Q: An exposed tryptophan stands out at this site on the MI domain of the pre-mRNA-splicing factor cwc22 from Aspergillus fumigatus.

The target sequence is: NLRRTIYLTIMSSIDFEECCHKLMKISLPPGLEPELPSMIIECCSQERTYSKFYGLIGERFAKINRLWSDLFEAAFAKYYDTIHRYETNRLRNIARFFGHMLSTDAIGWHVMSVIHL

The starting minibinder, of 85 residues, is: DEEEDEELDEEFEEITAGHNDKRMRKVRRLYKKARKKLKKARKKKGSKYDPEVKRLKVLLLILKYAAAVEAKALEKAEAEAEEEN

How do they meet?

A: Binder helix 2 covers that tryptophan, target W109, and reaches target L117, while helix 3 runs from target Y80 to S103. Every structure here, and every gain, loss or lack of change, is a computed estimate rather than a measurement. Each candidate is compared with the parent, the best design so far.

Q: What do L59→D and I62→M do in helix 3?

A: The predicted effect is strongly negative. In the parent, binder L59 rests against target M112, I115 and L117, and binder I62 against target F76, A95 and F98. The candidate cannot be placed reliably on the target. Burying a charged aspartate among hydrophobic residues is a plausible cause, though this pair alone cannot show it.

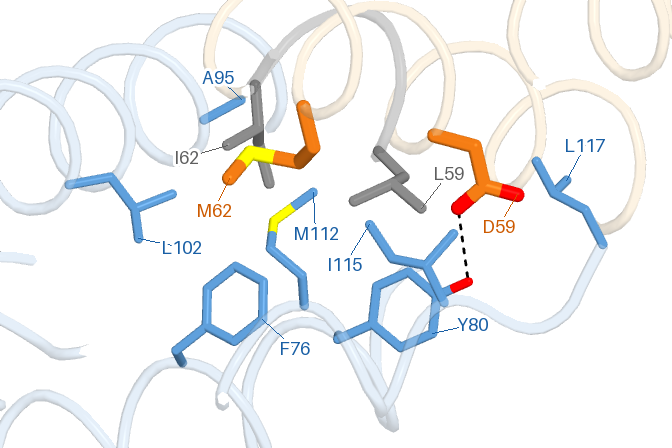
L59→D and I62→M, with old side chains gray, new ones orange, and target residues including F76, M112 and I115 blue. Each close-up shows one of several predicted models, with close polar atoms joined by dashes; the discussion ignores those that don't recur across predictions.

Q: How about K54→L with R55→L, earlier in that helix?

A: That is computed to be unfavorable. Binder L55 still touches target Y80 and I83, but loses the arginine's hydrogen bonds to the backbone of target Y80 and D81. Binder L54 only grazes target I83, where the lysine makes fuller contact. Either mutation could be responsible.

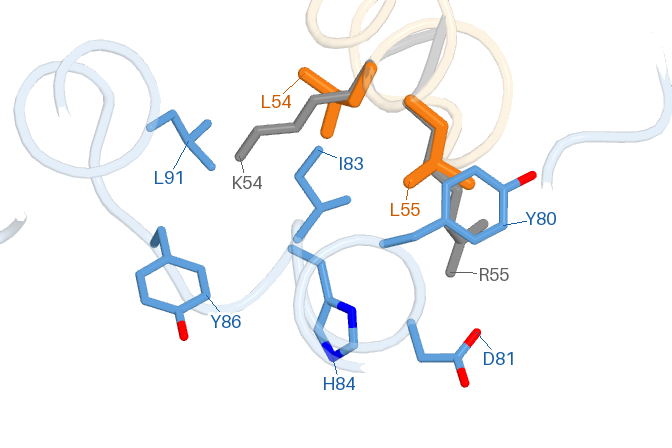
K54→L and R55→L beside target Y80, D81 and I83.

Q: And K54→W with Y65→R?

A: This candidate is predicted to bind much more weakly. Binder position 54 shifts from target I83 to H84. Binder Y65 lies against target A95 and R96, and its replacement puts a positive charge near that arginine. Repulsion may contribute, but the bulky tryptophan cannot be cleared.

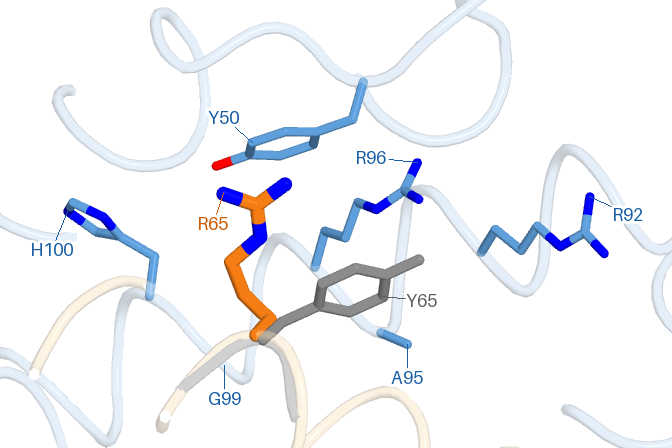
Y65→R near target A95, R96 and G99.

Q: What follows from R55→M and L59→W?

A: They are strongly disfavored by the calculation. Binder M55 keeps target Y80 but loses D81 and I83. Binder W59 retains the leucine's partners and adds target Y80, so a larger footprint is no guarantee of improvement. The ring may be too big for this patch.

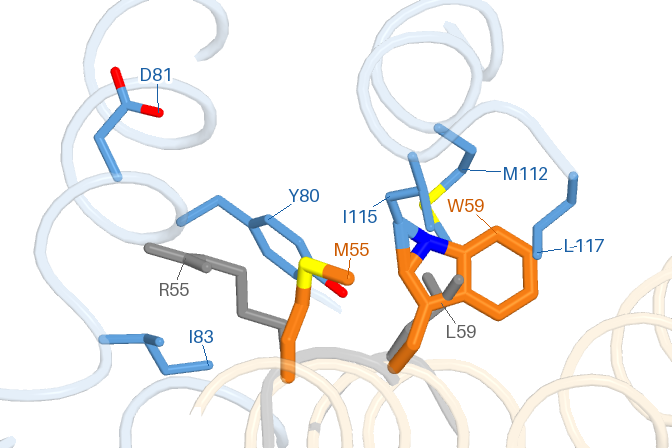
R55→M and L59→W with target Y80, M112, I115 and L117.

Q: What about K33→L in helix 2, together with Y65→D?

A: The pair is predicted to be harmless, with no gain, so the parent stays. Binder position 33 moves from target L117 to I115. Binder D65 keeps target R96 and trades A95 for G99. An acid may suit the neighborhood of that arginine better than a base, although the accompanying mutations differ.

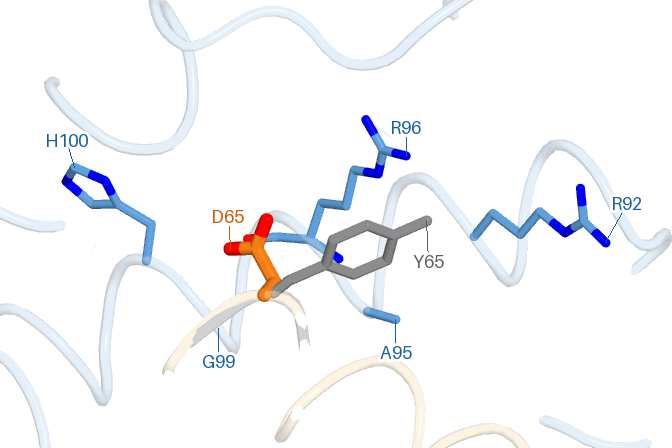
Y65→D beside target R92, R96 and G99.

Q: Does K45→R change anything?

A: Its predicted effect is neutral. Neither side chain makes lasting contact with the target from this helix 2 position, and the charge is conserved.

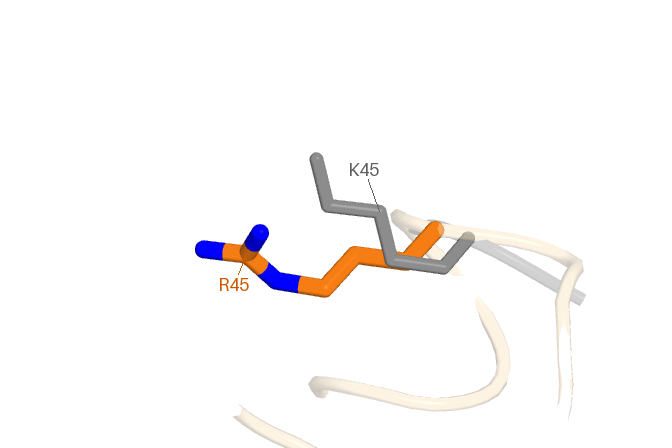
K45→R, with no target residue close enough to draw.

Q: What does I62→M do alone?

A: The candidate is predicted to bind about as tightly as the parent. Methionine keeps target F76, A95 and F98 and also reaches L102 and M112, so this hydrophobic pocket seems to accept a flexible nonpolar chain. That points to L59→D as the damaging mutation in the earlier pair.

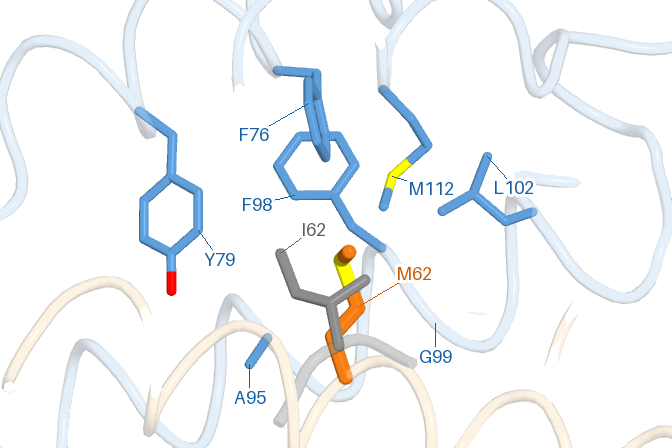
I62→M among target F76, A95, F98, L102 and M112.

Q: How does A34→I fare with R55→M?

A: It is computed to make little difference. Binder A34, in helix 2, only brushes target L117, whereas isoleucine settles against target I115. Binder M55 holds target Y80 and I83 without the arginine's hydrogen bonds. Tolerance of methionine here casts suspicion on L59→W earlier, unless A34→I is masking a cost.

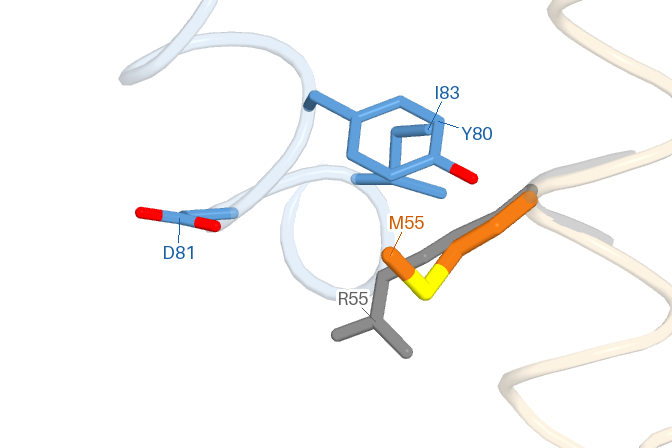
R55→M next to target Y80, D81 and I83.

Q: And V58→Y with I62→H, in the middle of helix 3?

A: These are predicted to be very harmful. Binder V58 touches target Y79 and I83, while tyrosine spreads across target I83, L91, I94 and A95. Binder H62 keeps the isoleucine's partners but brings a polar ring among them. Crowding, buried polarity or both could explain it.

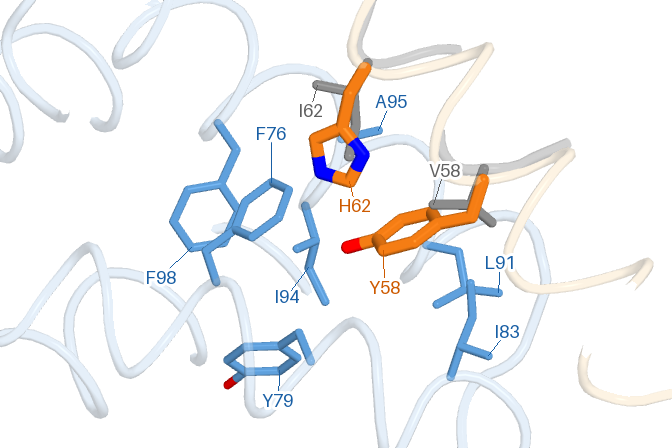
V58→Y and I62→H with target F76, I83, L91 and F98.

Q: What comes of L60→M?

A: The calculation neither favors nor disfavors it. This helix 3 position has no persistent target contact with either residue, and small shifts elsewhere bring no net benefit.

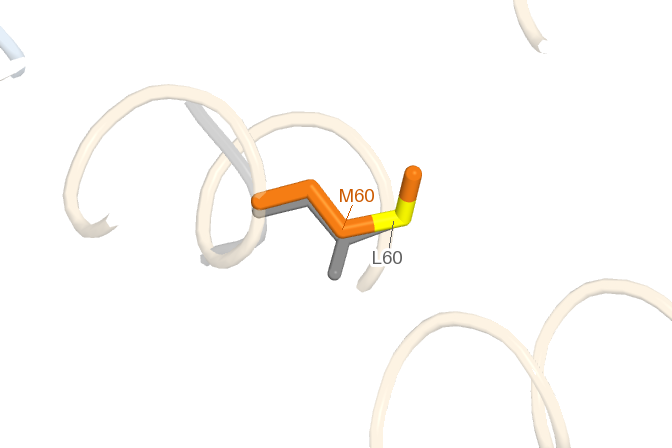
L60→M, with no target residue near enough to show.

Q: What about R23→K in helix 2?

A: The predicted effect is positive, and this candidate becomes the parent. Like arginine, lysine forms a salt bridge with target D105, hydrogen bonds to the backbone of target S103, and leans on S103 and W109. The unchanged contacts do not explain the gain.

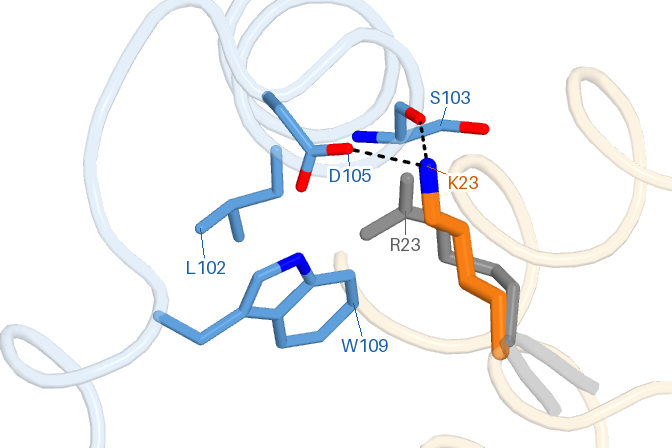
R23→K beside target S103, D105 and W109.

Q: How do K54→Q and R55→N fare?

A: They are slightly favored by the calculation, and both are carried forward. Binder position 54 moves from target I83 to H84. Binder N55 keeps target Y80 and I83, and exchanges a hydrogen bond to the D81 backbone for bonds to the backbone and side chain of target H84. Neutral amides may suit this polar edge, but neither mutation can take the credit alone.

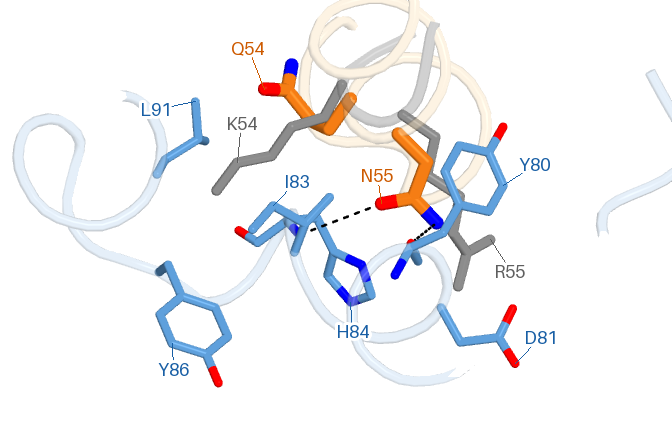
K54→Q and R55→N near target Y80, I83 and H84.

Q: What does L30→Y do on that parent?

A: It is computed to be neutral and is not kept. Tyrosine covers target W109 and M112 from helix 2, just as leucine does. Nearby, binder K33 and A34 lose target L117, while binder A34 and K37 pick up target I115.

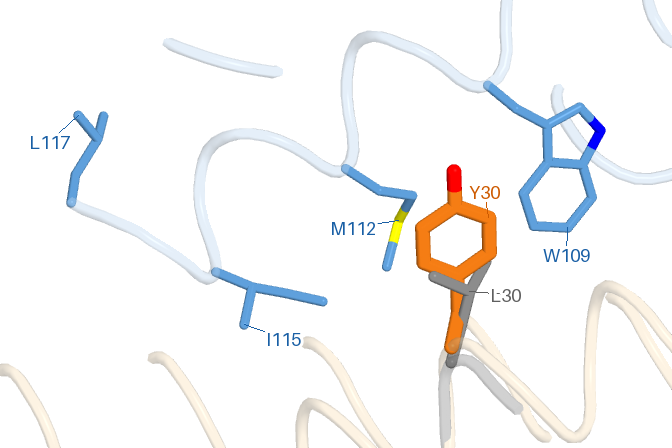
L30→Y with target W109, M112, I115 and L117.

Q: And A66→Q with E70→Q, farther along helix 3?

A: Binding is predicted to be much weaker. Binder A66 sits directly against target G99, and glutamine extends to target L102, S103 and W109, while binder L30 loses target M112. Binder position 70 keeps its backbone hydrogen bond to target S103. Crowding at binder position 66 seems plausible, but that mutation is not isolated.

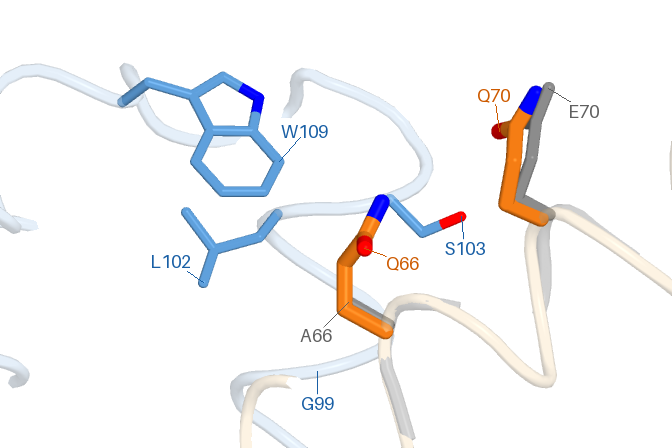
A66→Q and E70→Q beside target G99, L102, S103 and W109.

Q: What happens with L59→V and A66→N?

A: They are computed to be highly unfavorable. The shorter binder V59 keeps target Y80 and I115 but no longer reaches M112 or L117. Binder N66 hydrogen bonds to the backbone of target G99 and presses on S103 and W109, while binder V27 loses its contact with that tryptophan. One spot may be underfilled and the other overfilled.

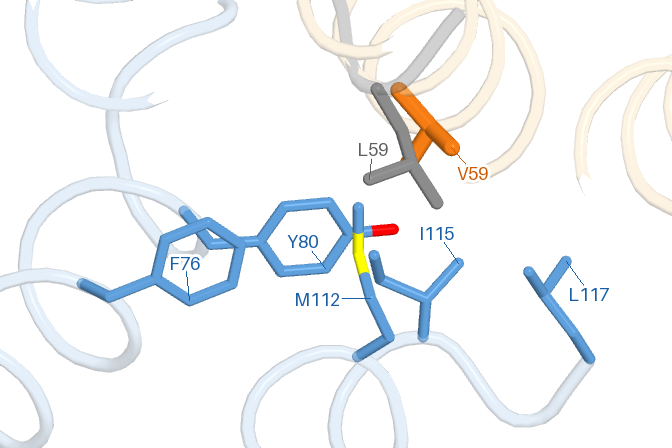
L59→V among target Y80, M112, I115 and L117.

Q: What about L30→Y combined with V58→A?

A: This is predicted to be slightly helpful, and the candidate becomes the parent. Binder Y30 keeps target W109 and M112, and binder A58 keeps the valine's current partners, target I83 and L91. Binder L63 gains target W109, and binder Y65 gains target R92. Since L30→Y alone is neutral, V58→A appears to make the difference, at least alongside the tyrosine, perhaps by letting helix 3 settle closer.

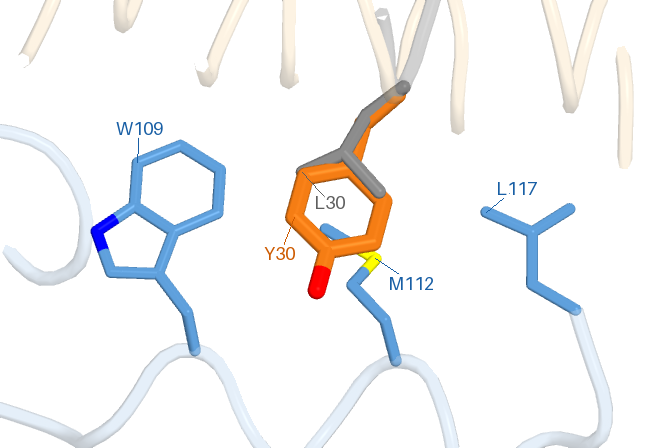
L30→Y against target W109, M112 and L117.

Q: Which design comes out best overall?

A: The one carrying R23→K, L30→Y, K54→Q, R55→N and V58→A. It is strongly favored over the start by the calculation, and its interface is predicted with confidence.

Its sequence is: DEEEDEELDEEFEEITAGHNDKKMRKVRRYYKKARKKLKKARKKKGSKYDPEVQNLKALLLILKYAAAVEAKALEKAEAEAEEEN

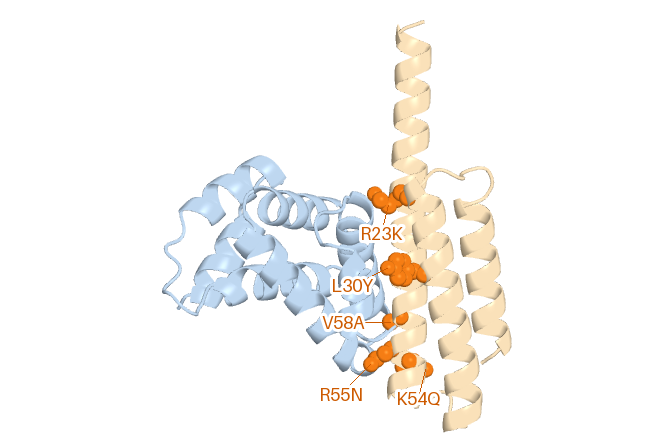
The whole final complex, with the target pale blue, the binder pale orange, and side chains that differ from the start as orange spheres.

Q: So what does this target want from a binder?

A: The predictions favor a hydrophobic center of well-matched size: leucine at binder position 59 against target M112, I115 and L117, and isoleucine or methionine at binder 62 against target F76, A95 and F98. Binder V27 and a leucine or tyrosine at 30 cover target W109. Small side chains appear to suit binder 58 and 66, the latter facing target G99.

At the edges, they favor lysine at binder 23 beside target D105 and, more modestly, the binder pair Q54 and N55 near target H84.

The things to avoid are inferred from paired mutations, so they are less certain. On the binder, they are a charged, oversized or shortened residue at 59, a large ring at 58 with a polar one at 62, larger side chains at 66, leucines at both 54 and 55, and a positive charge at 65, next to target R96.